# Side-chain swaps in a minibinder against a GNAT family acetyltransferase

Our target was a GNAT family acetyltransferase from Halobacteria.

Target sequence: MTLENTERHDGTTTATTEDGETVYLNLEETKSGTEHPFFVTYSDEAEENRYGYYCSNCGSLKTTRDAQDHIECTECGNVHTPKSAESYDDSYL

Starting minibinder: SFNFLAVVIREVKTMSKEELREFIKITEEMLEEMERQGADSEEDRKIRRQLMLALLLAEYRLKKKEQ

Predicted complex (target, then binder):
């Protein structure tokens, strides 16, 4: 289920989970996506507790992150490939 | 497909206050036009989301520059 309840409120951007919980988007913490960027989200306004990611392509908070720090939106298939996976570079050979 | 928000994320980092104010104005006008047209398809909702996020990001950057 896609959540689209982002609100413009004094520079604070929030979204609501399917369970009715408020998450906070940090608009400066982004990850590239194959479609559109992901934004880092927190469960608290002070941004002390990471929640996950917001997919800007479809507005979903449903993402997975694997052991290689790939991020995928399970609703639309938007994907982030981390640069650390690219820092091991065979092109020197 | 055009990755508008990725471009905005990169470009707002170097915009002046005046450029940010103009970008905000233009973006608000686009959102208002979408509302007047009753733009409500799935594709329209995706576009509106991108414009809303671009607007929020630009307003955040402008607020930082004014501090």
């Amino acid at each position: 289920m896609t959540l689209e309840n982002t609100e413009r409120h004094d520079g604070t951007t929030t979204a609501t989970t399917e369970d009715g919980e408020t998450v906070y988007l940090n608009l400066e913490e982004t990850k590239s996506g194959t479609e559109h960027p992901f934004f880092v989200t927190y469960s608290d306004e002070a941004e002390e507790n990471r929640y996950g990611y917001y997919c800007s392509n479809c507005g979903s908070l449903k993402t997975t992150r694997d052991a290689q720090d790939h991020i995928e939106c399970t609703e639309c298939g938007n994907v982030h490939t981390p640069k650390s996976a690219e820092s091991y570079d065979d092109s020197y050979l | 497909s055009f990755n508008f928000l990725a471009v905005v994320i990169r470009e707002v980092k170097t915009m002046s206050k005046e450029e940010l104010r103009e970008f905000i104005k233009i973006t608000e006008e686009m959102l208002e036009e979408m509302e007047r047209q009753g733009a409500d398809s799935e594709e329209d909702r995706k576009i509106r989301r991108q414009l809303m996020l671009a607007l929020l990001l630009a307003e955040y950057r402008l607020k930082k520059k004014e501090q």

However plausible they look, all structures and binding effects here were computed rather than measured.

## Ala54Gly + Leu57Val + Lys63Arg

Ala54Gly + Leu57Val + Lys63Arg, in the binder's third helix, was evaluated for its effect on binding, and the prediction was favorable. Leu57 had rested on target Leu27; valine reached target Phe39 too, and binder Tyr60 gained contact with Leu27. Position 54 stayed off the target, while Arg63 sat near the like-charged target Arg8. Smaller side chains may have seated the helix better, though no swap can be credited alone. This mutant became the baseline.

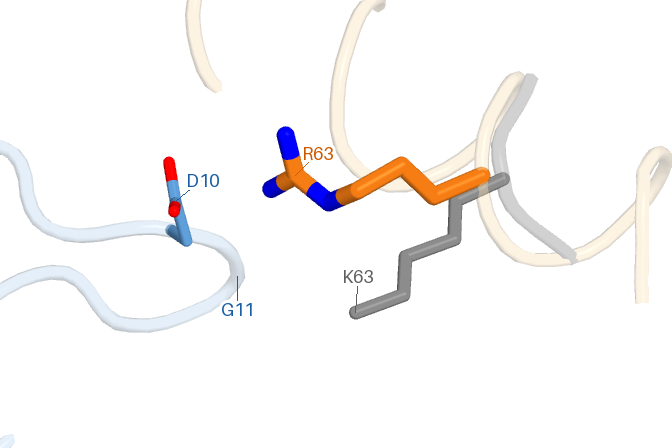
Lys63Arg near target Asp10 and Gly11, with the old side chain gray, the new one orange and target residues blue. Throughout, dashed lines are the polar contacts of just the one model drawn; the text counts only contacts that most of the models share.

## Leu5Asn + Leu56Val + Tyr60Arg

We checked Leu5Asn + Leu56Val + Tyr60Arg in silico, and it looked like a major downgrade. Leu5, in the first helix, had covered target Pro37 and Phe39; Leu56 had met target Arg8, and Tyr60 target Leu27 and Glu28. The mutant could not be placed reliably, perhaps because polar groups now faced hydrophobic surfaces.

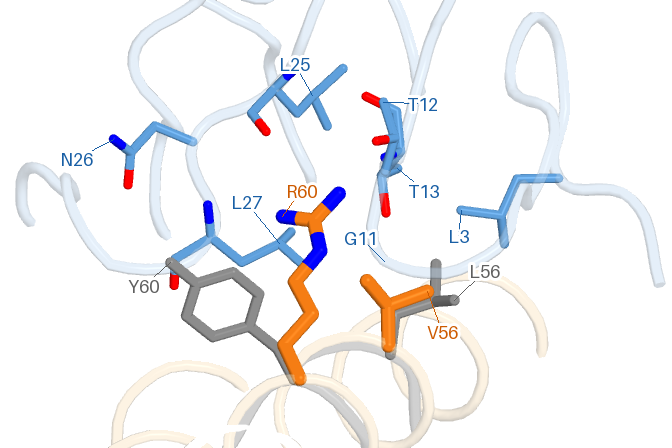
Tyr60Arg and Leu56Val overlaid on the baseline pose, with target Thr13 and Leu27.

## Arg49Lys + Leu55Met + Tyr60Leu

The model said Arg49Lys + Leu55Met + Tyr60Leu greatly weakened the interface. Along the third helix, Arg49 had hydrogen-bonded to the target backbone at Asn57 and Cys58, Leu55 had grazed target Arg8, and Tyr60 had lain against target Leu27 and Glu28. With no trustworthy pose, we could not apportion the damage.

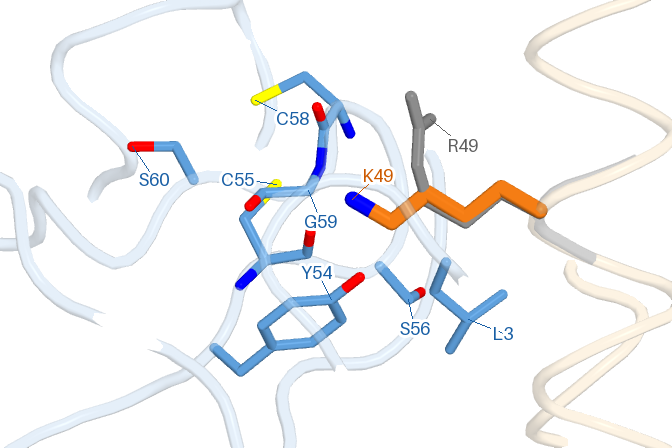
Arg49Lys overlaid on the baseline pose, with target Ser56, Cys58 and Gly59.

## Leu5Tyr

When we introduced Leu5Tyr, we saw much looser predicted binding. No convincing pose remained. The target patch of Pro37 and Phe39 had accommodated leucine, and probably lacked room for a large ring tipped with a hydroxyl.

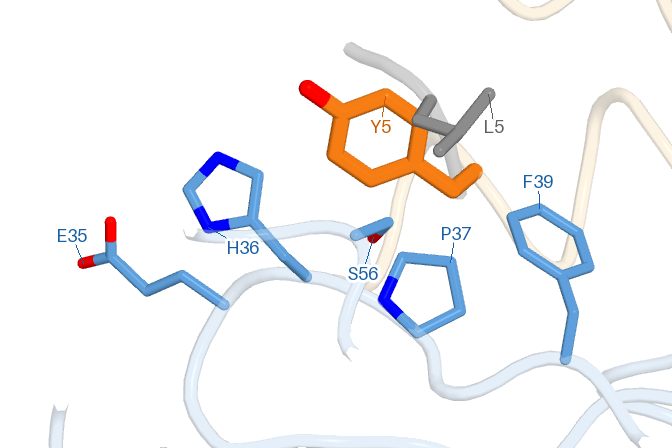
Leu5Tyr beside target Pro37 and Phe39.

## Glu11Lys

Glu11Lys was evaluated, and the computed call was neutral. This first-helix position made no lasting target contact with either charge, which probably explains the indifference. We kept glutamate.

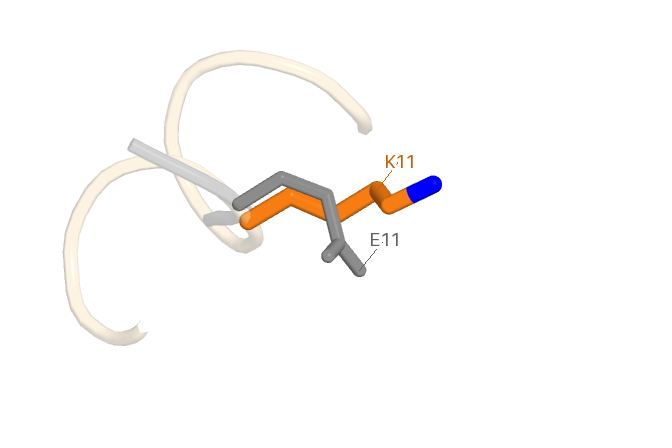
Glu11Lys, with no target residue near enough to draw.

## Ser1Tyr + Leu56Phe + Glu59Tyr

Checked in silico, Ser1Tyr + Leu56Phe + Glu59Tyr looked like a steep downgrade. The N-terminal tyrosine only brushed target Glu35, while Phe56 kept target Arg8 and added Thr13. Tyr59 leaned on Arg8 where glutamate had formed a salt bridge. Losing that charge pair, or adding so much bulk, may have outweighed the extra packing.

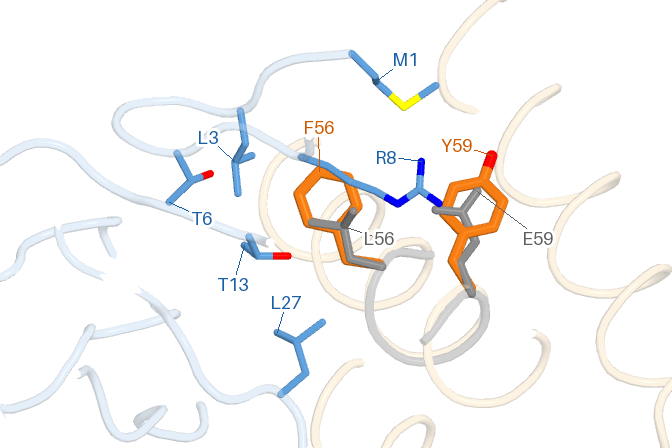
Leu56Phe and Glu59Tyr with target Arg8 and Thr13.

## Asn3Tyr

The model said Asn3Tyr left the interface about as strong as before. In the binder's opening loop, asparagine had hydrogen-bonded to target His36 and the Glu35 backbone; tyrosine merely skimmed both. Binder Arg61 also lost its salt bridge to target Glu28. Those links were apparently dispensable, but the swap was not kept.

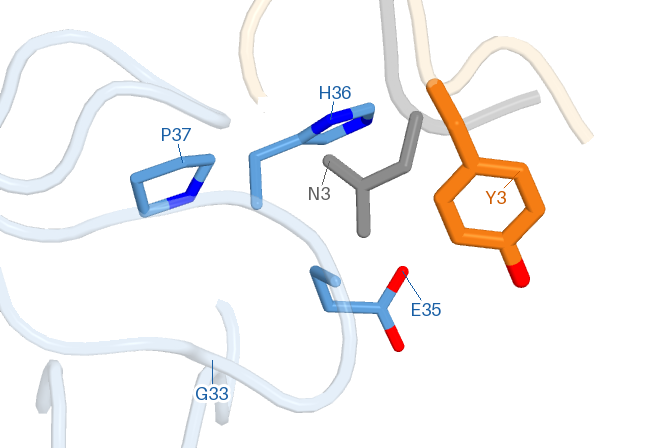
Asn3Tyr beside target Glu35 and His36.

## Arg49Lys

When we introduced Arg49Lys alone, predicted binding became far looser. Besides its backbone hydrogen bonds, arginine had lain along target Ser56, Cys58 and Gly59 and paired with target Glu4. Lysine preserved the charge yet gave no reliable pose, suggesting that this target loop needed the flat guanidinium group and its spread of hydrogen-bond donors.

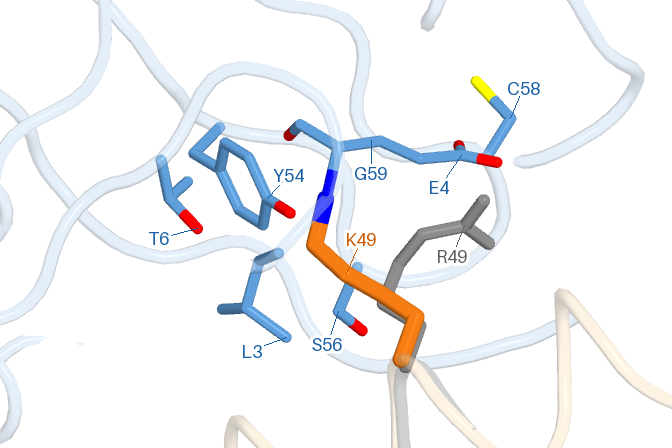
Arg49Lys overlaid on the baseline pose, with target Glu4, Ser56, Cys58 and Gly59.

## Tyr60His

We evaluated Tyr60His, and the prediction came out favorable. Histidine retained the packing against target Leu27 and Glu28 and added a hydrogen bond to that glutamate, although binder Arg61 lost its salt bridge there. The shorter ring plausibly put a donor within better reach of the carboxylate. His60 joined the baseline.

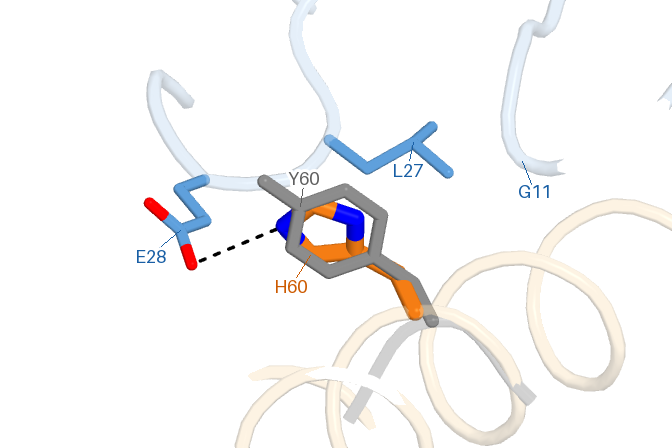
Tyr60His against target Leu27 and Glu28.

## Leu5Ala + Ile9Leu + Glu28Arg

In silico, Leu5Ala + Ile9Leu + Glu28Arg looked like a severe downgrade. Leu5 and Ile9 had shared target Pro37 and Phe39, and the binder's own Glu28, in the second helix, had paired with target Arg8. No dependable pose emerged; thinner packing and charge repulsion were both possible causes.

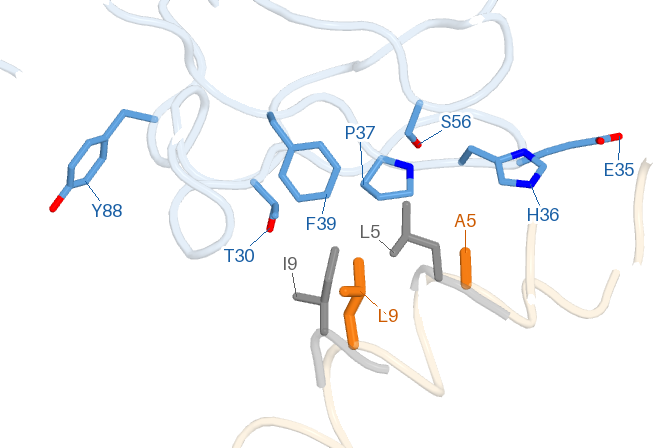
Ile9Leu and Leu5Ala with target Thr30, Pro37 and Phe39.

## Ala6Pro + Val57Ala + Glu59Met

According to the model, Ala6Pro + Val57Ala + Glu59Met weakened the interface sharply. Its placement was uncertain. Proline may have distorted the first helix near target Pro37, alanine offered less than valine to target Leu27 and Phe39, and methionine could not reproduce the salt bridge to target Arg8.

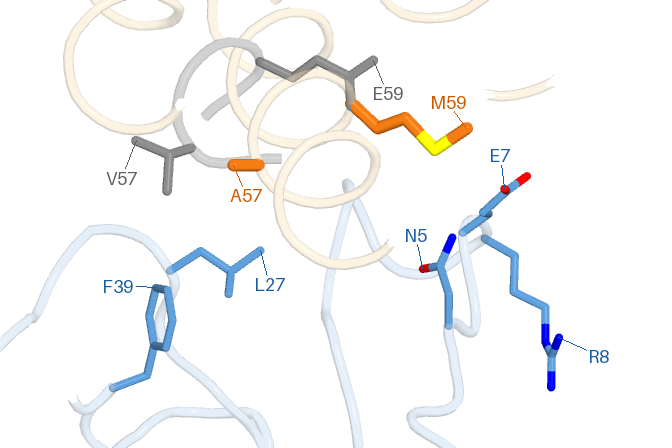
Val57Ala and Glu59Met with target Arg8, Leu27 and Phe39.

## Leu5Met + Glu28Phe + Leu53Arg

Introducing Leu5Met + Glu28Phe + Leu53Arg gave much looser modelled binding. The binder adopted a different pose, with its positions 5 and 28 disengaged. Leu53, in the third helix, had nestled against target Phe39, Tyr54 and Ser56; arginine instead hydrogen-bonded to the target backbone at Ser56 and Asn57. A charge may have been unwelcome on that aromatic surface.

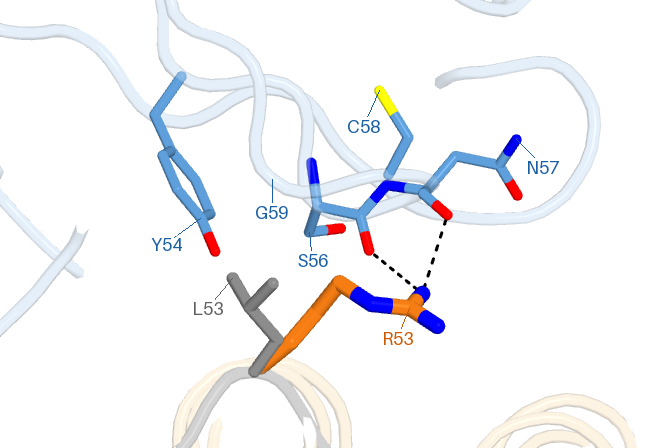
Leu53Arg with target Tyr54, Ser56 and Asn57, the old binder overlaid on the new pose.

## Leu53Ile

Leu53Ile was evaluated, and the computed call was strongly unfavorable. Isoleucine still touched target Phe39, Tyr54 and Ser56, but binder Leu5 lost Phe39 and binder Arg49 lost Ser56. Branching closer to the backbone may have nudged these other anchors out of place, even though hydrophobicity was conserved.

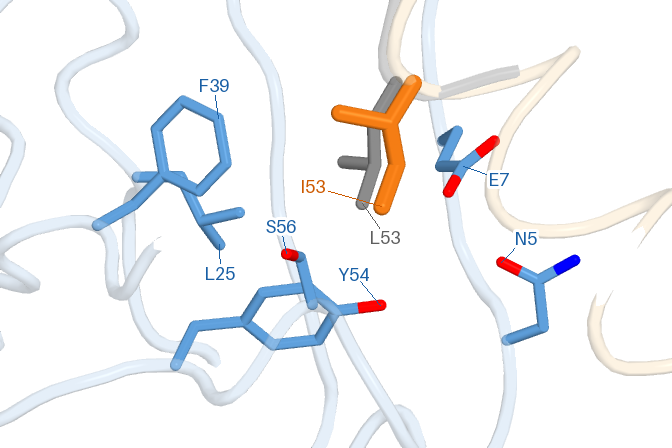
Leu53Ile against target Phe39, Tyr54 and Ser56.

## Arg49Gly + Met52Arg + Leu56Lys

We checked Arg49Gly + Met52Arg + Leu56Lys computationally and found a large downgrade. Gly49 gave up arginine's hold on the target loop, Arg52 found no stable partner, and Lys56 approached the positive target Arg8. The pose shifted, and binder Gln50 and Leu53 lost their links to target Ser56. The missing anchor and repulsion probably both contributed.

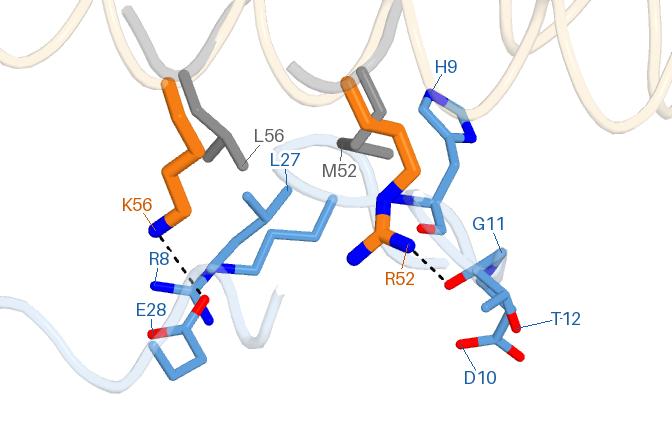
Leu56Lys and Met52Arg with target Arg8 and Asp10, the old binder overlaid on the new pose.

## Lys13Ile + Gln50Gly + His60Met

The model said Lys13Ile + Gln50Gly + His60Met left the interface far weaker. Lys13, in the first helix, had lacked a steady partner, but Gln50 had hydrogen-bonded to target His36 and the Ser56 backbone, and His60 to target Glu28. Glycine and methionine could not supply those bonds, which may be why no credible pose appeared.

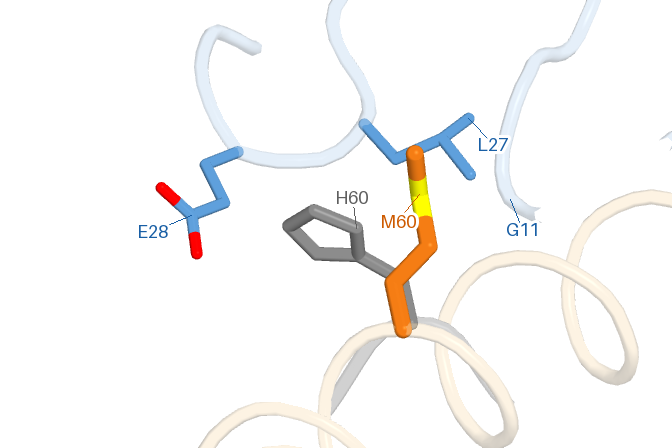
His60Met overlaid on the baseline pose, with target Leu27 and Glu28.

## Met52Glu + Gly54Ala + His60Arg

When we introduced Met52Glu + Gly54Ala + His60Arg, we saw looser predicted binding. Arg60 kept the packing on target Leu27 and Glu28 and formed a salt bridge with the latter. Glu52 lost methionine's faint contacts with target Asn5 and Arg8, and position 54 stayed unengaged. These contacts did not readily explain the decline.

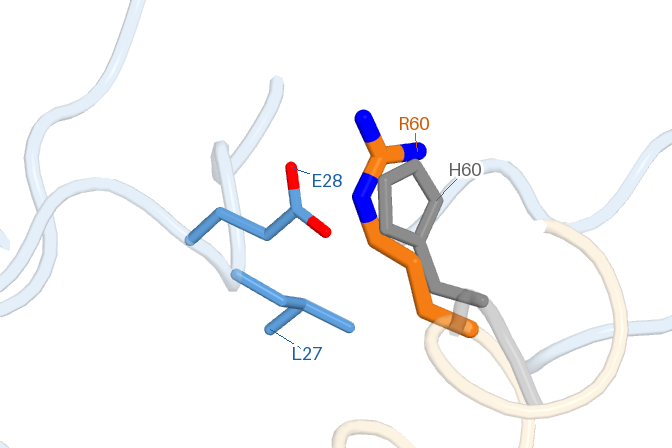
His60Arg against target Leu27 and Glu28.

## Phe23Met + Lys46Thr + Arg48Met

Phe23Met + Lys46Thr + Arg48Met was evaluated, and the predicted effect was favorable. Positions 23 and 48, in the second and third helices, had no persistent target contact before or after, and Thr46 only grazed target His36 and Asn57. Binder Lys64 gained packing on target Glu28, while binder Ile9 lost target Phe39. The contacts left the gain unexplained, but all three swaps entered the baseline.

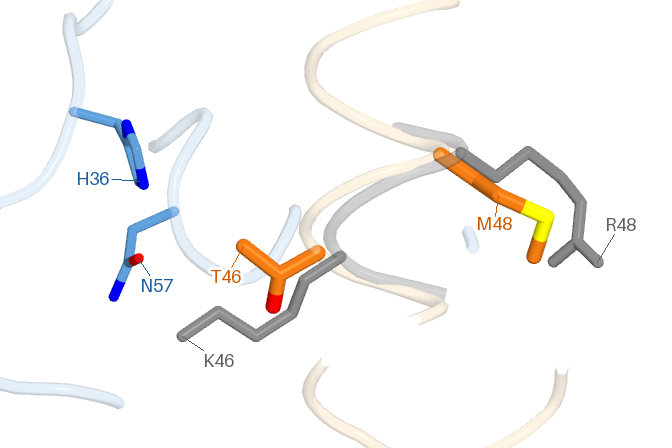
Lys46Thr and Arg48Met with target His36 and Asn57.

## Leu5Asp

Checked in silico, Leu5Asp looked like a drastic downgrade. The binder could not be positioned with confidence. Burying a carboxylate against target Pro37 and Phe39 would probably cost it its water while sacrificing leucine's packing.

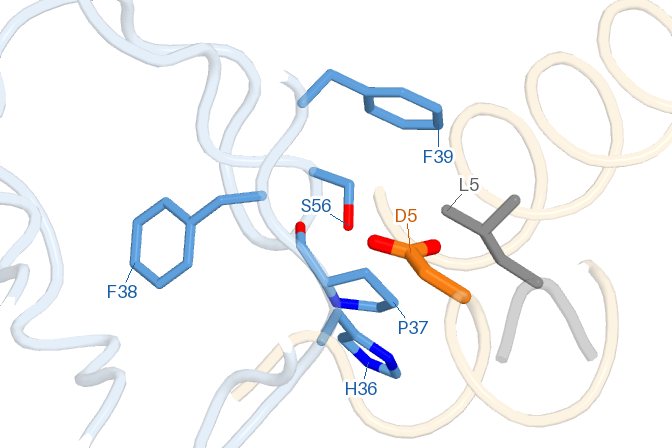
Leu5Asp overlaid on the baseline pose, with target Pro37 and Phe39.

## Leu5Asp + Leu53Met + Leu56Thr

The model said Leu5Asp + Leu53Met + Leu56Thr greatly weakened the interface, again without a reliable pose. Leu53 had sat among target Leu3, Phe39, Tyr54 and Ser56, whereas Leu56 had made only glancing contacts. Since Leu5Asp was so damaging alone, we learned little about its companions.

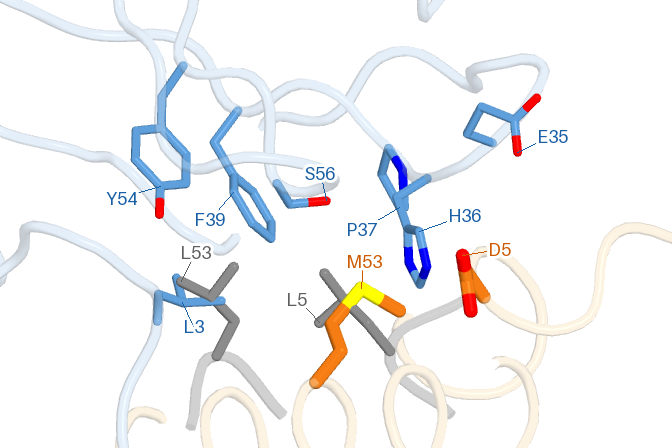
Leu53Met and Leu5Asp with target Pro37, Phe39 and Tyr54.

## The accumulated swaps and what the target wanted

The best design carried Phe23Met + Lys46Thr + Arg48Met + Ala54Gly + Leu57Val + Tyr60His + Lys63Arg. It was predicted to be far better than the start, with a confidently modelled interface.

Final minibinder: SFNFLAVVIREVKTMSKEELREMIKITEEMLEEMERQGADSEEDRTIMRQLMLGLLVAEHRLRKKEQ

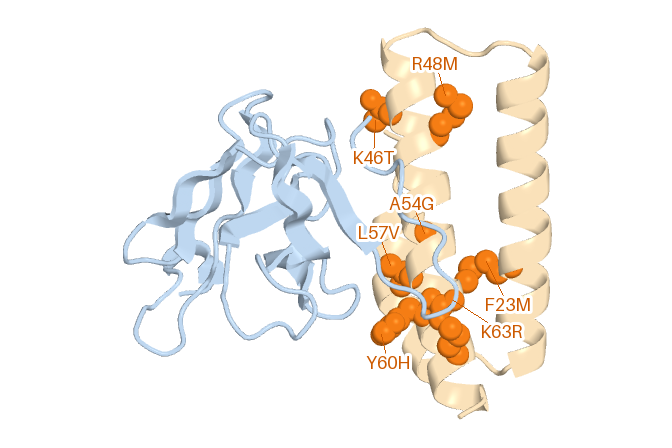
The final complex, with the target pale blue, the binder pale orange and changed side chains as orange spheres.

The predictions favored closely fitted aliphatic side chains around target Phe39: binder Leu5, Leu53 and Val57, with Ile9 alongside on target Thr30 and Pro37. The evidence was clearest for the two leucines, where single swaps were very costly.

Around that core, they favored well-placed hydrogen-bonding groups: binder Arg49 for the target backbone at Asn57 and Cys58, and binder His60 for target Glu28, supported by a salt bridge from binder Lys64. Binder Gln50 linked target His36 and Ser56, though it was never changed alone.

They argued against tyrosine or aspartate at binder position 5, isoleucine at 53 and lysine at 49. Combined swaps also cautioned, less firmly, against removing the binder's glutamates at 28 and 59, which had paired with target Arg8. At the anchors, matching charge or hydrophobicity was not enough; the predictions favored the particular shape as well.